# A nanobody against a gamma-butyrobetaine hydroxylase-like domain

The target was a gamma-butyrobetaine hydroxylase-like N-terminal domain-containing protein from Hyphomicrobiales.

Target sequence, possibly a single domain: MGLQPQSTVDGPLFDANDAPEEIVVARGGRDFRMSWTDGSKAETGAEQLRLRCRCAWCTRARADGEFPNAFEDVAIVAIEPFGAHAAHIRFSDGHDRGIFPWTYLRGIATGAAEAAVRPRG

Starting nanobody: QVQLQESGGGLVQAGGSLRLSCAASGNISSEWSFGWYRQAPGKEREFVAGIGQSLTMYADSVKGRFTISRDNAKNTVYLQMNSLKPEDTAVYYCAAREDDSLAHYWGQGTQVTVSS

Co-folded model of the target and the binder:
């Protein structure tokens, strides 16, 4: 599922180039809150972001069956813009490779993006 | 090729204000992003605030008290720090990042000390 160039498919909540105007990393880094110029807001937790990291290392860990099904007490320790389309997020477990497109972040916050982790029972 | 120099730090009483500046020199454009980080003695460097072309970002511990802004004509980024607390005592570092790069340029830091 690629970027949506305008909000023609999912209405105003999903725009391929719609970066938020403000981000707050709250509750000691456990919460991630986004606000847009149209007044819409979305929020998710650091663990939900960590579970959904798509970097090469996380992708490899999932393929090898080694990706955790939980990240207890994980927090965001740094966040920076990464170009016009994404945020770079660093986590308290030492993971610093998370590049999250804005549309993906909004999808995580609305429940549209599945965690890639499946428990291996 | 890019150099960052912080200024504006100092000693201030709790409840006071300071304005930090980060002057950038070299080939910098409005597409670059900037951030402020801080490091207290014995602690890891932590994120304070960030700014892109129109996006601002804050840690919740400073939201409402600190404001990041930029002046592209002067290649300068500011951190207005109001209602300072002793917990804000740290060396404050400016960081810059070119669009689409993970590489950072760092300043040398400026000390902020908030006395009770």
């Amino acid at each position: 599922m690629g970027l949506q160039p305008q909000s023609t498919v999912d209405g105003p909540l999903f725009d391929a180039n719609d970066a938020p105007e403000e981000i707050v990393v709250a509750r000691g880094g456990r919460d991630f809150r986004m606000s847009w110029t149209d007044g819409s807001k979305a929020e998710t937790g650091a663990e939900q972001l960590r579970l959904r990291c798509r970097c090469a290392w996380c992708t490899r860990a999932r393929a090898d069956g080694e990706f955790p099904n939980a990240f207890e007490d994980v927090a965001i320790v740094a966040i920076e813009p990464f170009g016009a389309h994404a945020a770079h997020i660093r986590f308290s477990d030492g993971h610093d490779r998370g590049i999250f497109p804005w549309t993906y972040l909004r999808g995580i916050a609305t429940g549209a993006a599945e965690a890639a982790v499946r428990p291996r029972g | 090729q890019v150099q960052l120099q912080e200024s504006g730090g100092g000693l201030v009483q709790a409840g006071g204000s300071l304005r930090l500046s980060c002057a950038a020199s070299g080939n910098i454009s409005s597409e670059w992003s900037f951030g402020w980080y801080r490091q207290a003695p014995g602690k890891e460097r932590e994120f304070v605030a960030g700014i892109g072309q129109s996006l601002t970002m804050y840690a919740d511990s400073v939201k409402g008290r600190f404001t990041i802004s930029r002046d592209n004509a002067k290649n300068t980024v500011y951190l207005q720090m109001n209602s300072l607390k002793p917990e804000d005592t740290a060396v404050y570092y400016c960081a810059a990042r070119e669009d689409d790069s993970l590489a950072h340029y760092w300043g040398q830091g400026t000390q902020v000390t908030v006395s009770s």

The target's site spanned two stretches of strand, E21–A26 and V77–F82, and neighbours including H88 and W102. The binder's CDR2 paired with the first stretch, while CDR3 lay around the target's E80, F82 and H88. Numbering is sequential along each chain, rather than following an antibody scheme.

Every structure and outcome here was computed; none was measured.

## 1. Y58L and L102Q

Y58L and L102Q modified the starting binder, and its predicted affinity fell sharply. Binder Y58 had made backbone hydrogen bonds with target I23 and V25, while L102 rested against target F82 and H88. The mutant could not be placed reliably, leaving the cause unresolved.

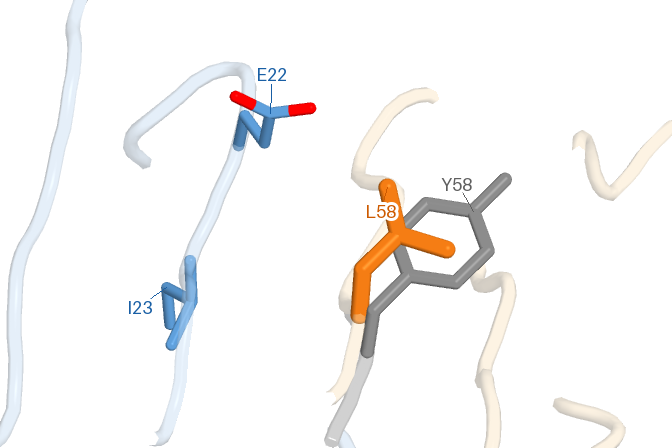
Y58L beside target E22 and I23, with the old side chain gray, the new one orange and target residues blue. Each close-up shows one of several predicted models, with close polar atoms joined by dashes; a bond that most other predictions lack is treated as absent in the text.

## 2. S33R and D99P

S33R with D99P seemed to leave predicted affinity lower. Arginine kept the contact with target P81 and added a hydrogen bond to the G83 backbone. Proline bonded to target G83 through its own backbone but lost the aspartate's packing, a possible cost.

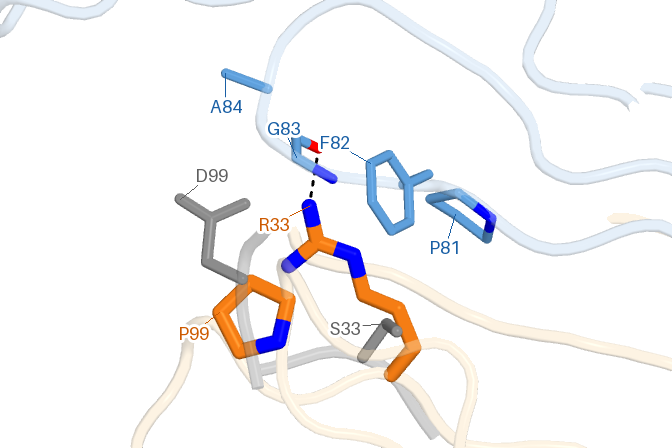
S33R and D99P near target P81, F82 and G83.

## 3. Y58L and H104K

With Y58L and H104K, the complex was expected to form about as readily, so the starting design remained the current lead. Leucine preserved the backbone pairing, casting suspicion on L102Q in the first mutant. Lysine formed a salt bridge with target E80 but approached the positive R90, effects that may have cancelled.

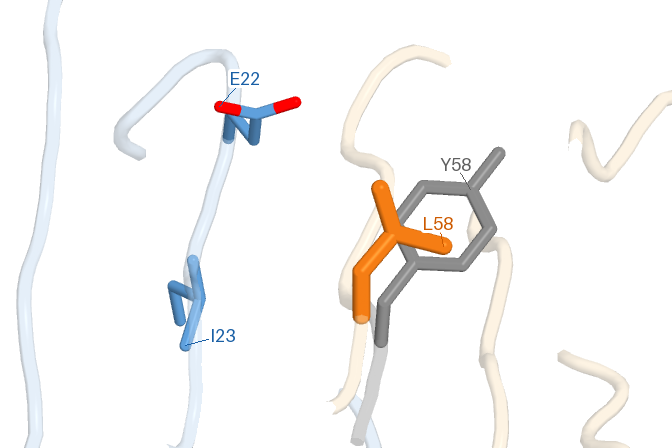
Y58L near target E22 and I23.

## 4. S33L and Y58R

S33L and Y58R on the binder: predicted binding was far down against the current lead. Serine had touched target P81, and tyrosine had paired with target I23 and V25. No dependable model emerged to show which replacement mattered.

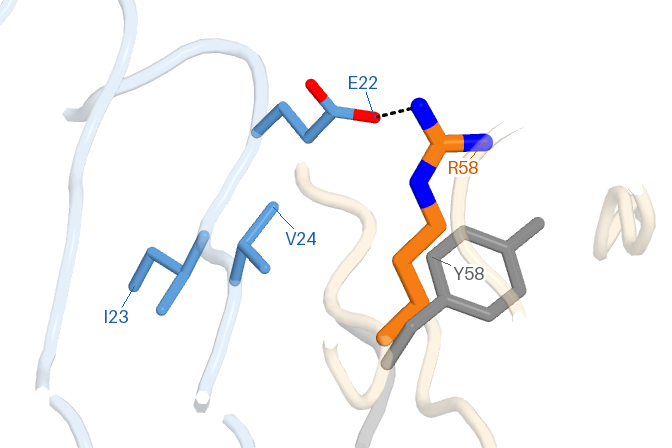
Y58R near target E22, I23 and V24.

## 5. G52L and D99P

In the G52L/D99P mutant, predicted recognition was intact, though neither mutation was kept. Leucine settled against target P81, which glycine had only grazed, while proline nearly lost touch with target G83. Gain and loss may have balanced.

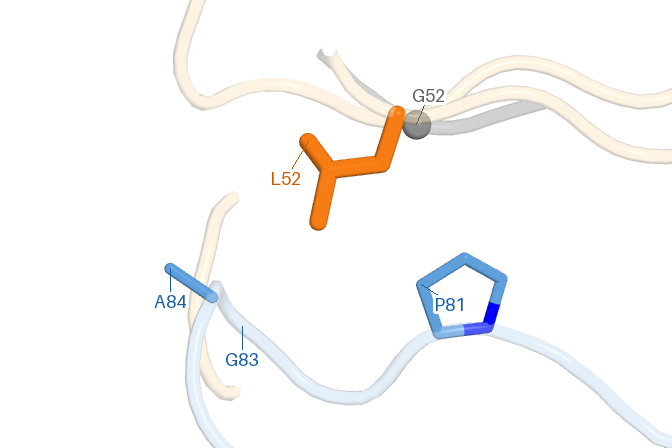
G52L near target P81, G83 and A84.

## 6. M57I and R97K

Through M57I and R97K, predicted affinity rose, and this mutant became the current lead. Isoleucine retained methionine's contacts with target I23 and I79 but released E80 and P81. Lysine merely lay against target E80, giving up arginine's salt bridge, hydrogen bonds and other packing. These losses do not explain the gain, although a compact, branched side chain might suit the two target isoleucines.

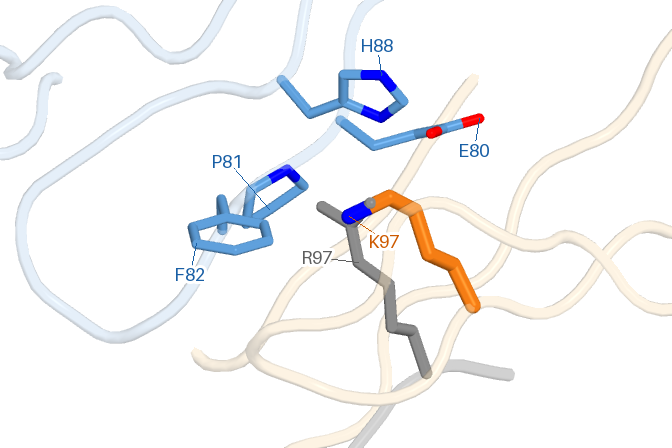
R97K near target E80, P81, F82 and H88.

## 7. Y58L and H104N

Y58L with H104N appeared to leave computed affinity where it was, and the lead stood. Leucine lost packing against target E22 but kept the backbone bonds, which need no aromatic ring. Asparagine still hydrogen-bonded to target E80, with which binder K97 now formed a salt bridge.

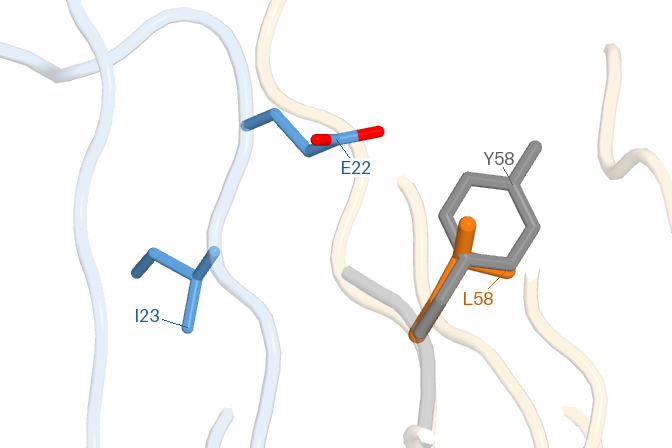
Y58L beside target E22 and I23.

## 8. G52I and I57D

Once the binder underwent G52I and I57D, the complex was predicted to form far less readily, with no trustworthy pose. Binder I57 had nestled against target I23 and I79. Burying a carboxylate there would probably be costly, though added bulk near target P81 could have contributed.

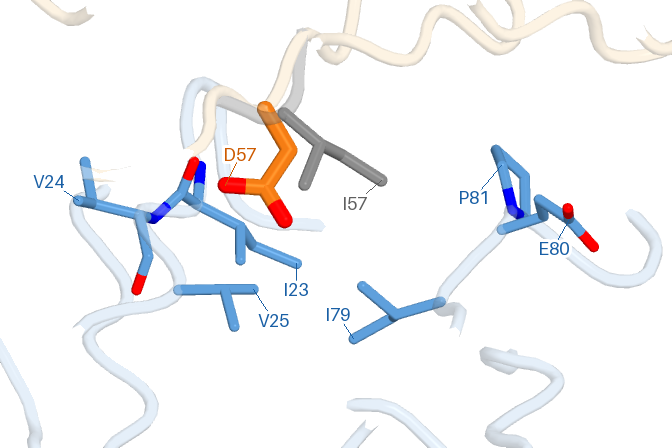
I57D superimposed on the earlier pose, near target I23, V25 and I79.

## 9. G52L and I57H

G52L and I57H together: modelled binding dropped far below the current lead, and the binder's placement was uncertain. Since G52L had been tolerated earlier, the likelier difficulty was a polar ring facing target I23 and I79.

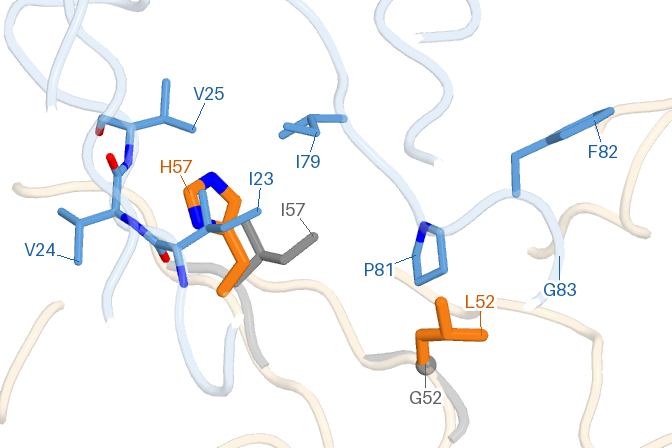
I57H and G52L superimposed on the earlier pose, near target I23, I79 and P81.

## 10. L55I and T56S

In the L55I/T56S mutant, computed recognition was essentially unchanged, and the lead stayed. Isoleucine still covered the target's hydrophobic P20, I23 and W102, though no longer E22. Serine kept the bonds to target E21 and I23, as befits a backbone interaction.

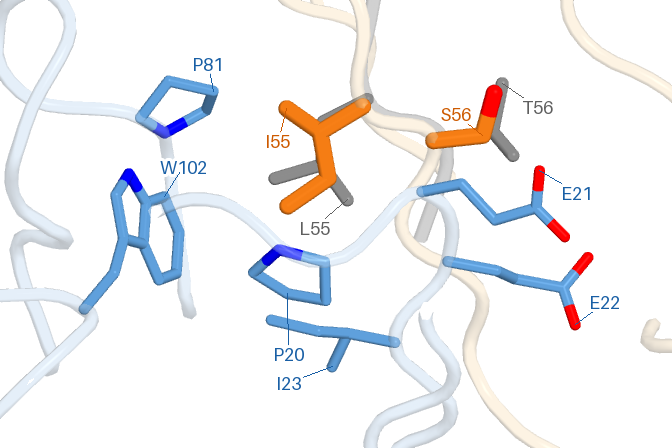
L55I and T56S near target P20, E21, I23 and W102.

## 11. G52L and L55F

G52L and L55F altered the binder, and its predicted affinity fell steeply. No reliable pose was found. Phenylalanine may have fitted poorly in leucine's place among target P20, I23 and W102, or enlarging both binder positions may have crowded CDR2.

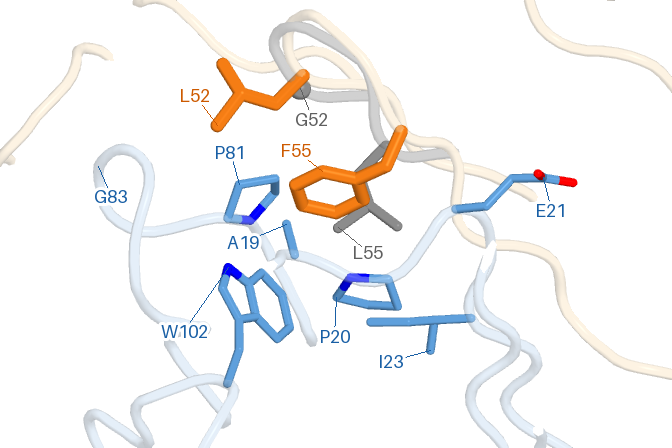
L55F and G52L near target P20, I23, P81 and W102.

## 12. A59S and L102R

A59S with L102R seemed to leave expected affinity level, and neither was retained. Serine only brushed target V24 and V25. Arginine gave up packing against target F82 and H88 and approached the target's positive R97; the contacts do not explain why this was tolerated.

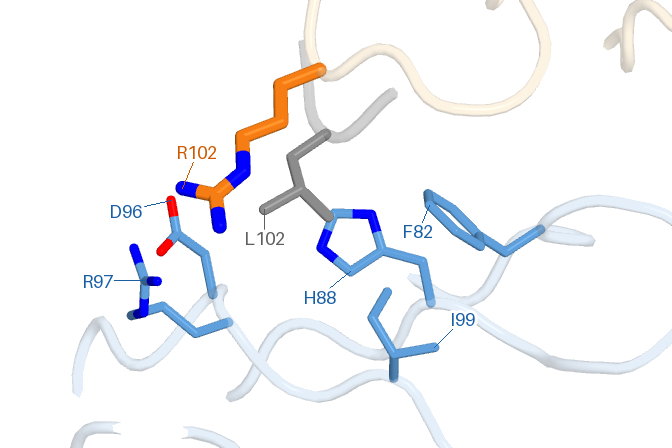
L102R near target F82, H88, D96 and R97.

## 13. L102F and H104R

Given L102F and H104R, the complex was expected to form more readily, and both entered the current lead. Phenylalanine covered target F82 and H88 and extended to I99. Where histidine had hydrogen-bonded to target E80, arginine formed salt bridges with both E80 and D96. Broader nonpolar contact and better charge pairing could each have helped. Binder K97 also gained a hydrogen bond to target H88.

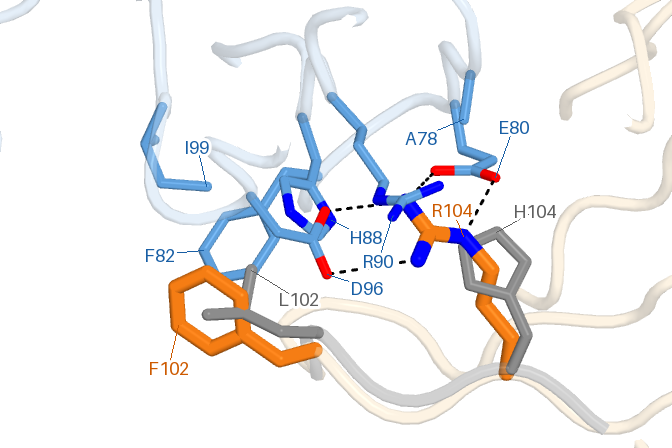
L102F and H104R near target E80, F82, H88, D96 and I99.

## 14. T56D and A59R

T56D and A59R on the binder: predicted binding was far down, and the pose shifted. Aspartate lost threonine's backbone bonds to target E21 and I23, perhaps repelled by the acidic E21 and E22. Arginine scarcely reached target G28, and binder R104 lost its bridge to target D96.

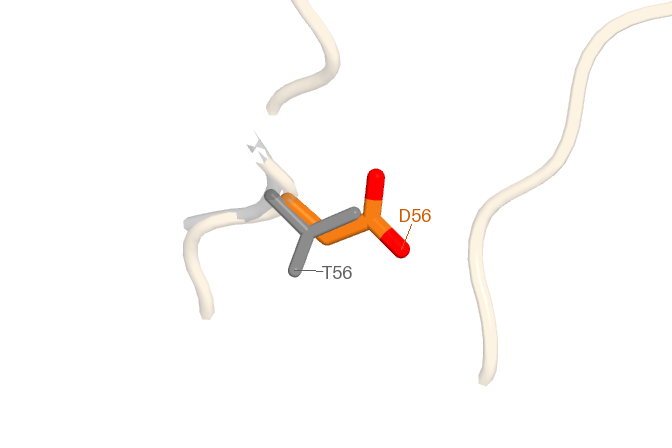
T56D with the two binders superimposed and no target residue drawn.

## 15. D99G, S101D, F102Y and A103E

In the D99G/S101D/F102Y/A103E mutant, predicted recognition was better, making it the current lead. Tyrosine kept phenylalanine's contacts and added target R97, while glycine bonded backbone to backbone with target G83. Binder D101 made only glancing contact and E103 nothing steady, but Y37 gained a hydrogen bond to the target's I79 backbone. No single mutation could be credited.

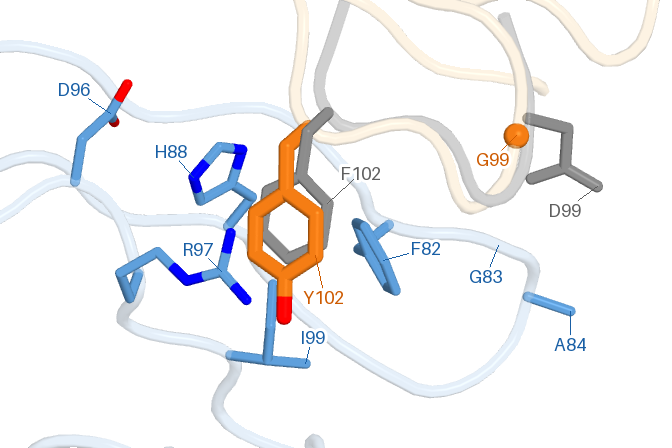
F102Y and D99G near target F82, G83, H88, R97 and I99.

## 16. D101Q and Y102F

Through D101Q and Y102F, modelled affinity held steady, and the lead was retained. Glutamine remained peripheral, and phenylalanine met the same target residues as tyrosine, suggesting that the ring mattered more than its hydroxyl.

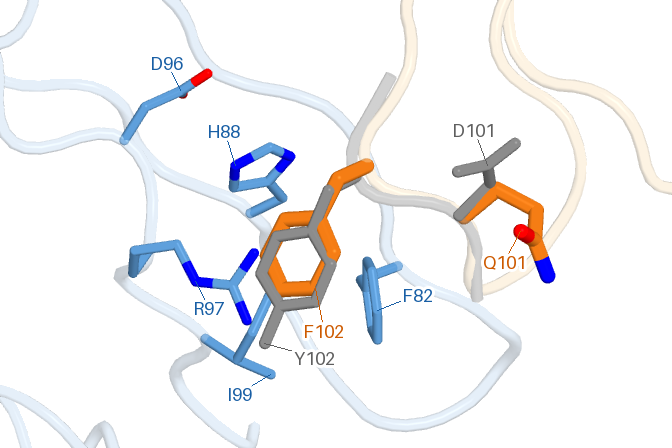
Y102F and D101Q near target F82, H88, R97 and I99.

## 17. G52L, K97R, D100Y and R104L

G52L, K97R, D100Y and R104L appeared to leave predicted affinity much lower. Binder L104 could not keep the salt bridges to target E80 and D96, while binder R97 bridged to target E80 but neared the like-charged R90. These costs may have outweighed new packing by L52 and Y100 against target P81 and G83, respectively.

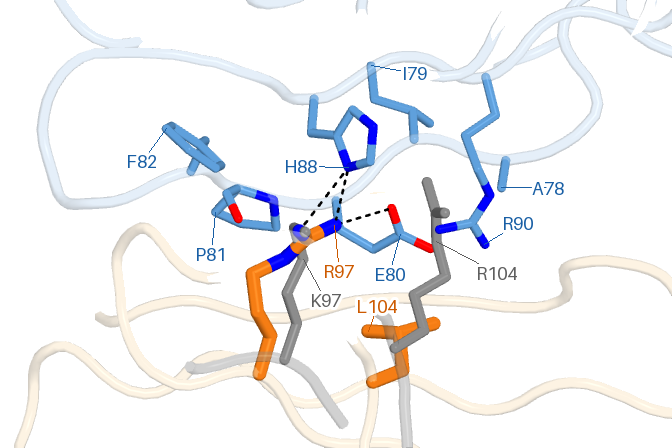
K97R and R104L near target E80, P81, H88 and R90.

## 18. S33Q and G99M

After S33Q and G99M, the complex was expected to form much less readily. Local contacts offered no explanation, since those with target P81 and G83 persisted. Elsewhere, binder Y37 and F47 lost interactions with target I79, and R104 lost its bridge to target D96, suggesting a wider disturbance.

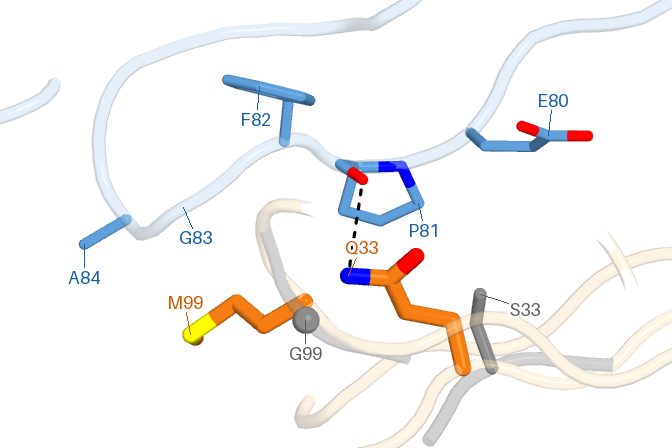
G99M and S33Q near target P81, F82 and G83.

## 19. L55Y and Y102L

L55Y and Y102L together: computed binding fell far below the current lead. Tyrosine reached target P81 but left P20 and E22, while leucine fell short of target R97 and I99. Either loss could have mattered, as could the broken bridge between binder R104 and target D96.

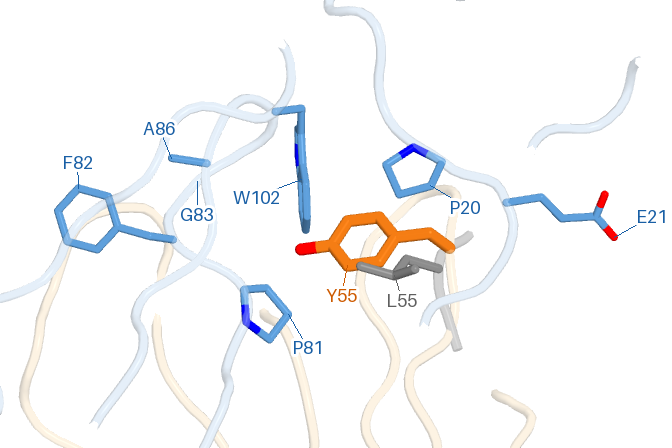
L55Y near target P20, E21, P81 and W102.

## What the predictions favored

The best design was mutant 15, predicted to bind far better than the start, with a confidently modelled interface. It carried M57I, R97K, D99G, S101D, L102Y, A103E and H104R.

Final sequence: QVQLQESGGGLVQAGGSLRLSCAASGNISSEWSFGWYRQAPGKEREFVAGIGQSLTIYADSVKGRFTISRDNAKNTVYLQMNSLKPEDTAVYYCAAKEGDDYERYWGQGTQVTVSS

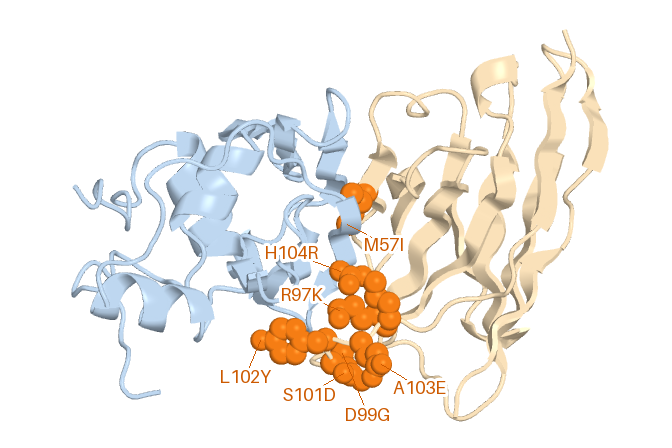
The final complex, with the target pale blue, the binder pale orange and side chains that differ from the start as orange spheres.

The predictions favored backbone pairing of binder positions 56, 58 and 60 with target E21, I23 and V25, flanked by aliphatic side chains: leucine or isoleucine at binder position 55, and isoleucine at 57. In the binder's framework, Y37 and F47 held target I79, and K63 paired with target E22.

In CDR3, they favored an aromatic ring at 102 over target F82, H88 and I99, together with arginine at 104 between target E80 and D96. Lysine at binder position 97 and glycine at 99 accompanied gains, though neither was tested alone.

The changes to avoid, all inferred from combined mutations, were polar residues at binder position 57, aromatics at 55, aspartate at 56, larger side chains at 33 and leucine at 104. Bulk at 52 was tolerated once but never accompanied a predicted gain.